Side-chain changes in a minibinder against a Bacteroidota N-formylglutamate amidohydrolase

The site on this N-formylglutamate amidohydrolase from Bacteroidota poses a mixed chemical problem. Its loops present nonpolar side chains and backbone groups, while the neighboring helices carry many charges. A binder has to cover the nonpolar surface and compensate the polar groups from which it displaces water. All structures and effects on binding described here are a prediction model's estimates, presumably reasonable but not measured.

Target sequence: MKNLLLHIPHSSTLIPLIEGYCVSEDQLDQEILRLTDWYTDDLFENELDCSIKAPFSRIFCDTERFSEDSQEVMAPFGMGVLYEKTDAGATLRQVSAPLRERILNEYYWKHHHQFTDKVKTQLAQFDCATIVDCHSFPNIPLQRSLDRSPFRPDFNIGTDAFHTPQKFIDASVSFFKEKGFSLGVDTPYSGSIVPLAFYQKEKKVQSIMLEINRALYLKDSSNEKSDRYGEIKEIVQEYLFMIRRAL

Starting 72-residue minibinder: MKKKVIVRVDAWLRDPEGKIRKYELEFELEADESYKPNSPPDAEILYSLAEQLQKKLSKYPNLTRAIVTSLE

In silico complex, binder last:
């Protein structure tokens, strides 16, 4: 039976190396709270689908960014591959050239190598690979957000013109409408990850991003699960079932 | 053959009253026999050890932050 590859880049709070961080413990805790896609590993993972997770916090190394800051739109805001600024714009971490090289070589590229290998395995097994890029977002936009609209949907799908089949988009719209949830399509967040080896080259690699508004499953701007957590997890799992059936 | 690696972690957990408290945790993880931890003063963890550590840490509800402090 064909399954999905769940890409879960932002659920961890682990900092493997503390070198260079220069904020107080309280400031570090606030950045982690603000930036972690809390529980996206639990919300998305299941026994049928394969997953790959970044086993470290995005504030240590954000595996979804381009490795070259000149190519990364978020890098000027201190949110490139190696975060350097807080949401308020203060210095979070001073990253020397040796530290940067070490983190990219031992964490960033290791993650992407594993991701590429998992896609190759699915291509060999099923003659296709289907990535669900698993995220959540805050209801209140970050100060550095590119889209600062005060209205945010319950869910957001992100798409890629080459890699996201229209049938997944249409099915997603119908699913969330039927369930009574608002859905943004490429709003507030657009795109879906595909390993560089296949990007815009291999149509058999399919990708769609699902973003969950954290207000649906967390209490009041915290990392504590709300009373709706179980309901939202069930909705996410039904969504994955729907995508899996559309393969 | 795998060899044992002892990884020490500072972990911040939210208690039932909402207060964040720091704990020093220790985990026995497995590495390839060729693995050699870096010498002090900086702790360094391999990606594969970070994966194992994250799995162990996922069992701590309300974890807010974790930092690797030593490897042996």
């Amino acid at each position: 039976m064909k399954n999905l590859l769940l890409h879960i880049p932002h659920s961890s709070t682990l900092i493997p190396l503390i070198e260079g961080y220069c904020v107080s413990e309280d400031q570090l805790d606030q950045e982690i709270l603000r930036l972690t896609d809390w529980y996206t590993d639990d919300l998305f993972e299941n026994e049928l689908d394969c997953s790959i997770k970044a086993p470290f916090s995005r504030i240590f190394c954000d595996t979804e960014r381009f490795s070259e800051d000149s190519q990364e739109v978020m890098a000027p805001f201190g949110m490139g591959v190696l975060y350097e600024k807080t949401d308020a714009g203060a210095t979070l971490r001073q990253v020397s050239a040796p530290l940067r090289e070490r983190i990219l070589n031992e964490y960033y590229w290791k993650h992407h190598h594993q991701f590429t290998d998992k896609v190759k395995t699915q291509l060999a097994q099923f003659d296709c690979a289907t990535i669900v890029d698993c995220h959540s977002f805050p209801n209140i936009p970050l100060q550095r957000s590119l889209d600062r609209s005060p209205f945010r949907p319950d869910f957001n799908i992100g798409t890629d013109a080459f890699h996201t089949p229209q049938k997944f988009i249409d099915a997603s719209v119908s699913f969330f409408k039927e369930k009574g949830f608002s859905l943004g399509v490429d709003t507030p967040y657009s795109g879906s990850i595909v390993p560089l080896a296949f990007y815009q080259k291999e149509k058999k690699v399919q990708s769609i991003m699902l973003e969950i508004n954290r207000a649906l499953y967390l209490k009041d701007s915290s990392n504590e699960k709300s009373d709706r957590y179980g309901e939202i997890k069930e909705i996410v799992q039904e969504y994955l079932f729907m995508i899996r059936r559309a393969l | 053959m795998k060899k044992k690696v002892i990884v020490r972690v500072d972990a911040w957990l939210r208690d039932p009253e909402g207060k964040i408290r720091k704990y020093e945790l220790e985990f026995e993880l497995e590495a390839d026999e060729s693995y050699k931890p870096n010498s002090p003063p900086d702790a360094e963890i391999l990606y594969s050890l970070a994966e194992q550590l994250q799995k162990k840490l996922s069992k701590y509800p309300n974890l807010t932050r974790a930092i690797v402090t030593s490897l042996e």

The binder's first helix initially lies against target Pro55 and the helix bearing target Tyr107, while its third strand pairs with the target backbone at Ile15. Each trial is made from the best design so far and compared with it.

Trial 1, E51Q in the first helix, is predicted to be beneficial. Binder Gln51 rests against target Pro55 as the glutamate did and adds a hydrogen bond to target Gln114. A neutral amide is probably easier to accommodate beside proline than a carboxylate. Nearby contacts also shift: binder Ala43 and Leu46 meet target Glu106, Glu44 leaves target Leu17 and forms a salt bridge with Lys110, and binder Ile45 loses target Pro16 and Tyr107. The mutation is kept.

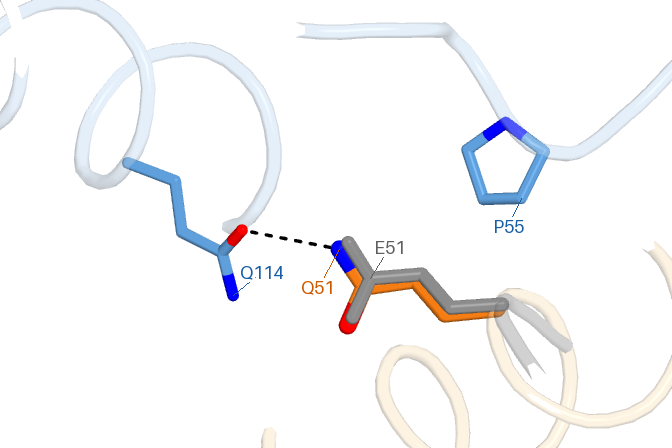
E51Q beside target Pro55 and Gln114, with the old side chain gray, the new one orange and target residues blue. These views use one predicted model apiece and draw its polar contacts as dashes; the description keeps to bonds found in a majority of the models.

Trial 2 combines E44D and Y47L in the same helix and scores below the best design so far. Binder Asp44 preserves the salt bridge to target Lys110. Binder Tyr47 lies among target Pro55, Phe56, Tyr107, Lys110, His111 and Gln114 and hydrogen bonds to His111, whereas leucine reaches only Pro55 and Lys110. An underfilled pocket is the likely cause, although the mutations are not tested separately. Both are dropped.

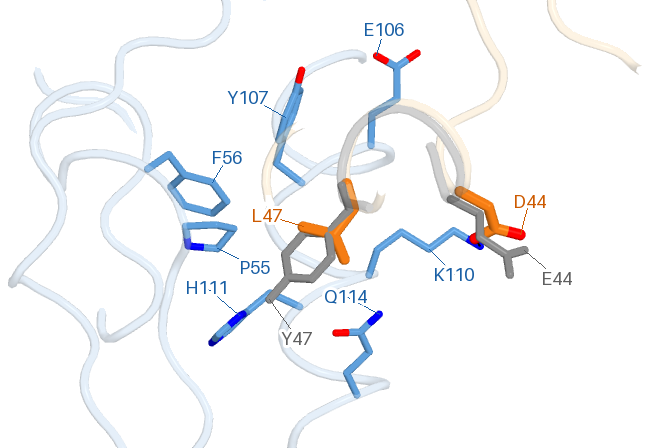
Y47L and E44D with target Pro55, Phe56, Tyr107, Lys110, His111 and Gln114.

In trial 3, the loop mutation P41I accompanies E44D, L46F and Q51M in the helix, and the modelled interface deteriorates. Binder position 41 still only grazes target Glu106, Asp44 holds its salt bridge, and Phe46 extends from target Glu106 to Tyr107. Binder Met51 stays on target Pro55 but gives up the hydrogen bond to Gln114, and a backbone hydrogen bond between binder Ala66 and target Thr13 disappears. These polar losses may outweigh the extra packing. The set is discarded.

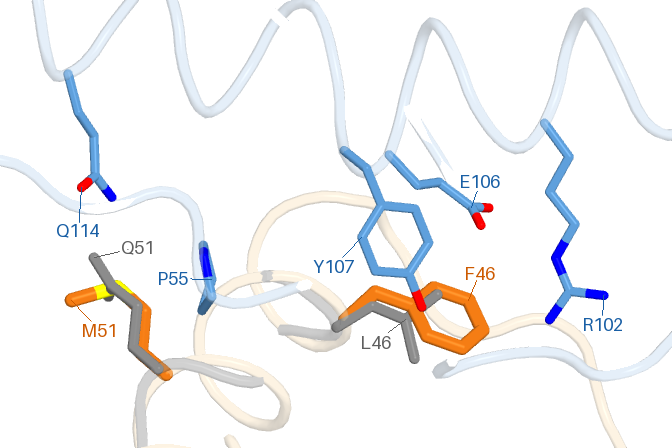
L46F and Q51M with target Pro55, Arg102, Glu106, Tyr107 and Gln114.

Trial 4 places I67F in the third strand and is predicted to be deleterious. The ring retains the isoleucine's contacts with target Ile15 and Ile18 and also reaches Leu28, while binder Arg65 gains a salt bridge to target Glu25. Binder Ala66, however, comes away from target Leu14. The contacts do not readily explain the decline, though the ring may be too bulky beside the paired strand. Ile67 stays.

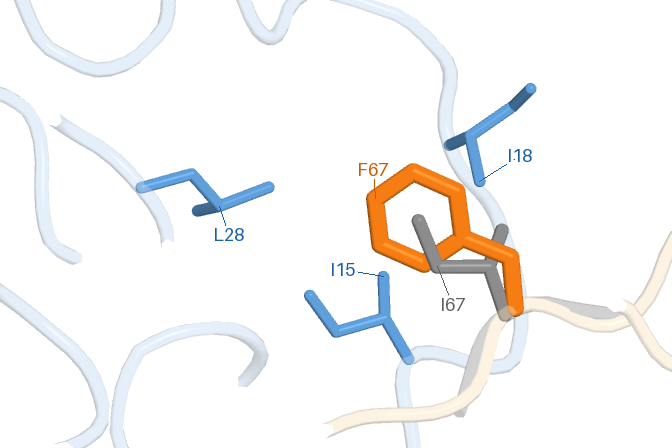
I67F with target Ile15, Ile18 and Leu28.

Trial 5 joins the helix mutations E44D, Y47L and Q51N to A66I in the third strand, and it scores far below the best design so far. The binder docks differently. Its Leu47 now meets target Leu146, its Asn51 merely brushes target Val73, and its Asp44 has no lasting partner. Binder position 66 abandons backbone pairing with target Thr13 and Ile15 for contacts with Asp69 and Pro76. Altering helix and strand together may remove too much support for the original arrangement. Nothing is carried forward.

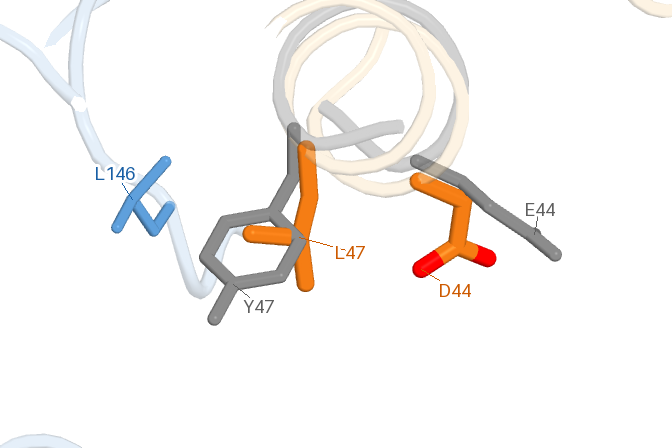
Y47L and E44D with target Leu146, the old binder overlaid on the new pose.

With P41V in the loop and Q54M in the first helix, trial 6, the modelled interface deteriorates sharply. Binder position 41 remains peripheral, skimming target Arg102 instead of Glu106. Binder Gln54 hydrogen bonds to target Ser12 and touches Pro55, whereas methionine lies against Lys53 and Pro55 without that bond. The backbone bond from binder Ala66 to target Thr13 is also lost. The amide plausibly helps seat this target loop, but P41V may share the blame. Neither is retained.

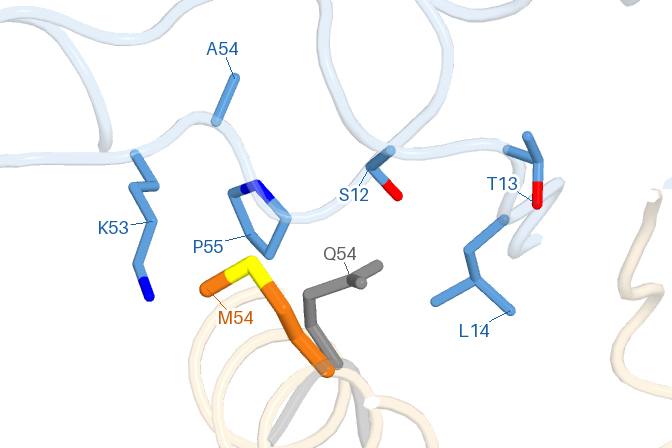
Q54M with target Ser12, Thr13, Leu14, Lys53, Ala54 and Pro55.

Trial 7, Y47F in the helix with T64V in the third strand, scores above the best design so far. Binder Phe47 keeps all of the tyrosine's packing partners, so the hydrogen bond to target His111 appears dispensable. Binder Thr64 makes only glancing contacts, while the similarly shaped but nonpolar valine settles against target Asp29 and Leu33. The backbone of binder Leu63 also gains a hydrogen bond to target Asn223. Either mutation could account for the gain, and both are kept.

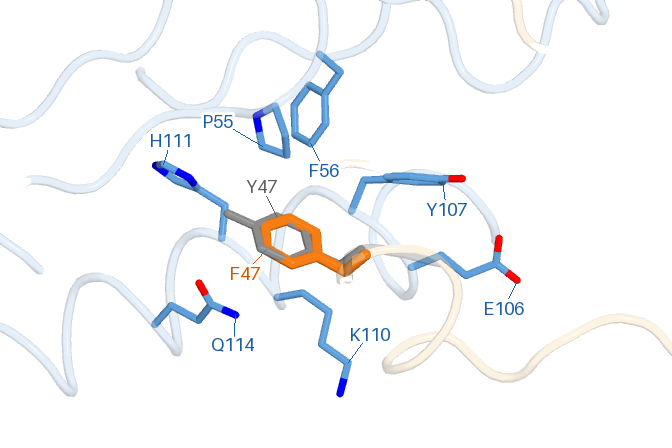
Y47F with target Pro55, Phe56, Tyr107, Lys110, His111 and Gln114.

Trial 8 introduces I67T, and the modelled interface improves. Threonine still contacts target Ile15 and Ile18. Binder Arg65 gains packing against Ile15, although binder Arg14 and Ala66 lose theirs against target Glu224 and Leu14, respectively. The contacts give no clear explanation. Taken with I67F, the result suggests that this strand position prefers a compact side chain, and threonine retains the beta branching that suits strands. Thr67 is carried forward.

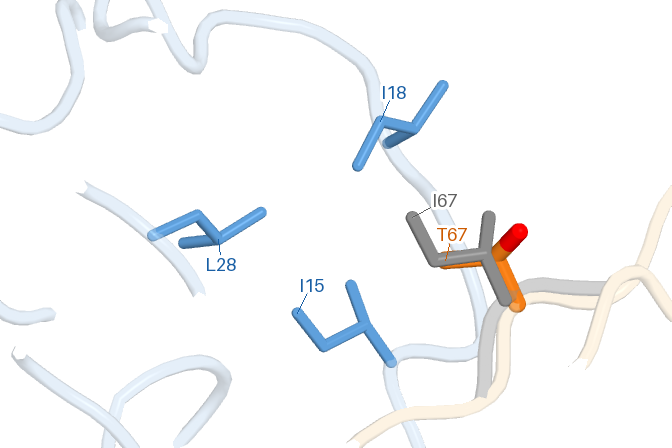
I67T with target Ile15, Ile18 and Leu28.

Trial 9 combines W12R in the first strand with E44D, K55E and S58R in the helix and is predicted to be beneficial. Where binder Trp12 leaned on target Glu25, arginine forms salt bridges with Asp26 and Asp29. Binder positions 55 and 58 previously made little contact. Now Glu55 pairs with target Lys53, and Arg58 pairs with target Asp41 and Glu45 despite lying near that same lysine. Binder Asp44 keeps its bridge to target Lys110, and binder Arg65 gains one to target Glu25. Better charge matching is the probable reason, with no single mutation isolated. All four are kept.

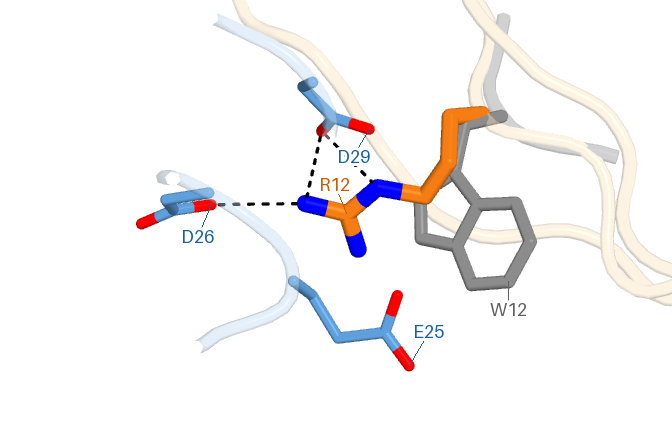
W12R with target Glu25, Asp26 and Asp29.

Trial 10, K22R in the second strand with A66E in the third, scores below the best design so far. Binder position 22 loses a faint contact with target Glu25. Binder Glu66 maintains the backbone pairing and adds packing and hydrogen bonds to target Thr13 and Leu14. Elsewhere, binder Leu46, Gln54 and Thr67 lose packing against target Glu106, Ser12 and Ile18, respectively. Fitting a larger, charged group here may disturb the rest of the interface. Both mutations are rejected.

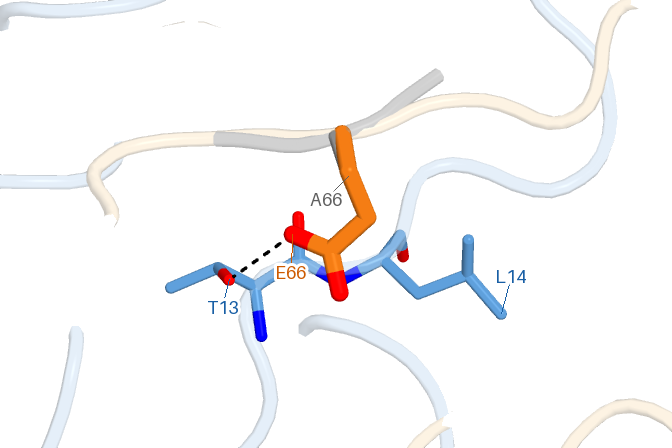
A66E with target Thr13 and Leu14.

Trial 11, E24P in the second strand, is predicted to be neutral. Neither residue engages the target steadily, which may explain the indifference even though proline often disrupts strands. The binder keeps Glu24.

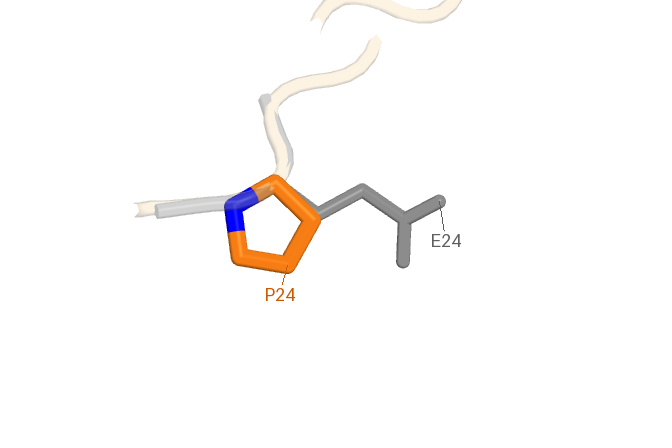
E24P, with no target residue close enough to draw.

In trial 12, the loop mutation Y60L scores about level with the best design so far. Neither side chain has a stable target partner. Binder Thr67 gains contact with target Ile15 while binder Pro61 loses its backbone hydrogen bond to target Tyr39, changes that may offset each other. The mutation is not adopted.

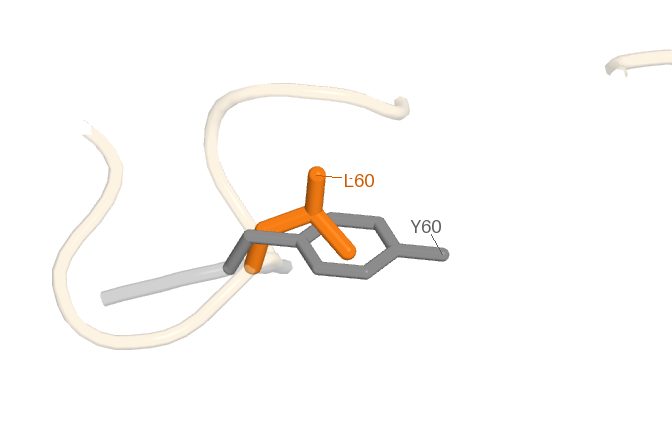
Y60L, with no target residue within drawing range.

Trial 13 pairs Y60L with another loop mutation, Y35F, and the modelled interface neither improves nor deteriorates appreciably. Both positions lack steady target contact before and after, and the bond from binder Pro61 to target Tyr39 is again lost. The hydroxyl of binder Tyr35 thus seems to matter little. Both tyrosines stay.

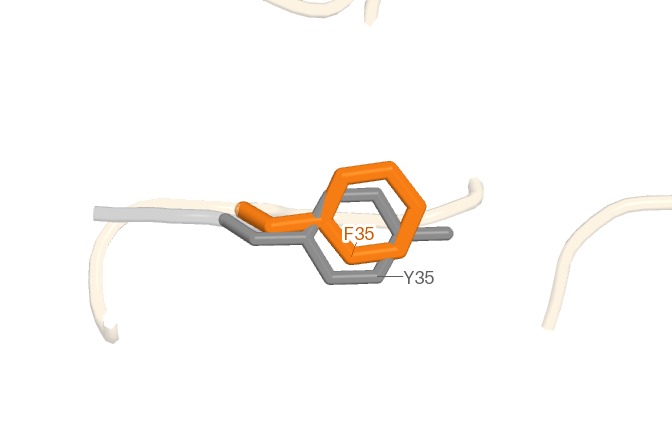
Y35F, with no target residue near enough to show.

Trial 14, R14H in the first strand with F47K in the helix, is predicted to be strongly deleterious. Binder His14 keeps the hydrogen bond to target Asn223 but loses the arginine's salt bridge and packing with Glu224. Binder Lys47 touches target Pro55 and Lys110 but no longer Phe56, Tyr107 or His111, and it hydrogen bonds to target Gln114 in place of binder Gln51. A flexible cation probably substitutes poorly for a ring in this largely aromatic pocket, and the missing salt bridge may add to the cost. Both are discarded.

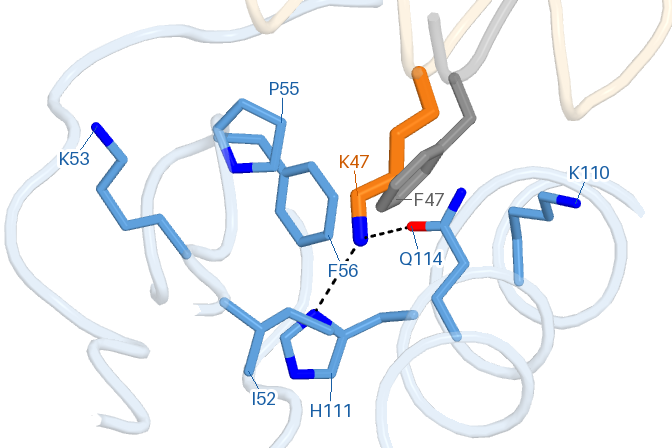
F47K with target Pro55, Phe56, Lys110, His111 and Gln114.

Trial 15, E33S in a loop with L53V in the helix, is predicted to be neutral. Binder position 33 has no steady target contact in either form, and Val53 reaches target Leu14 as leucine does. Binder Arg14 loses its hydrogen bond to target Asn223 without evident penalty. Neither mutation is kept.

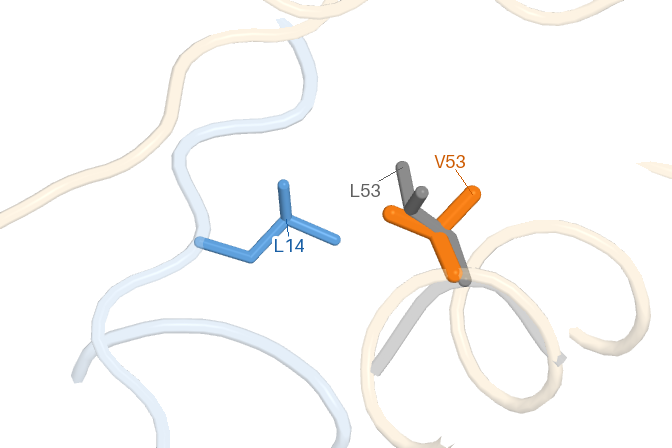
L53V with target Leu14.

The best design overall is that of trial 9, which carries W12R, E44D, Y47F, E51Q, K55E, S58R, T64V and I67T. It scores far above the starting design, and its interface is predicted with confidence.

Final sequence: MKKKVIVRVDARLRDPEGKIRKYELEFELEADESYKPNSPPDADILFSLAQQLQEKLRKYPNLVRATVTSLE

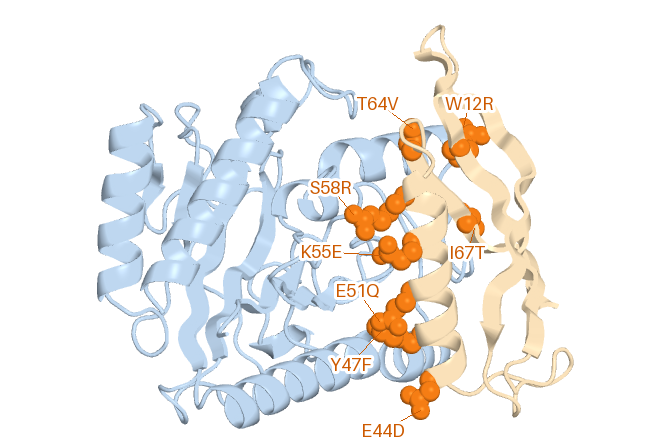
The final complex, with the target pale blue, the binder pale orange and side chains that differ from the start as orange spheres.

The predictions favor a binder that holds this target with both a helix and a paired strand. On the helix, they favor an aromatic ring at position 47, where phenylalanine suffices to fill the pocket around target Pro55, Phe56 and Tyr107, and glutamines at 51 and 54 that hydrogen bond to target Gln114 and Ser12. On the strand, binder Ala66 and Val68 supply the backbone pairing along target Thr13 to Ile15, accompanied by a nonpolar Val64 and a compact Thr67.

Around this core, the favored charges complement the target. Binder Arg12 and Arg65 face the acidic patch of target Glu25, Asp26 and Asp29, binder Arg58 faces target Asp41 and Glu45, and binder Arg14 faces target Glu224. Acids at binder positions 44 and 55 meet target Lys110 and Lys53. The predictions disfavor phenylalanine at binder position 67 and, on the less certain evidence of combined mutations, leucine or lysine at 47, methionine at 51 or 54, and larger residues at 66. The changes tried at binder positions 24, 33, 35 and 60, which lie off the interface, offer no predicted gain.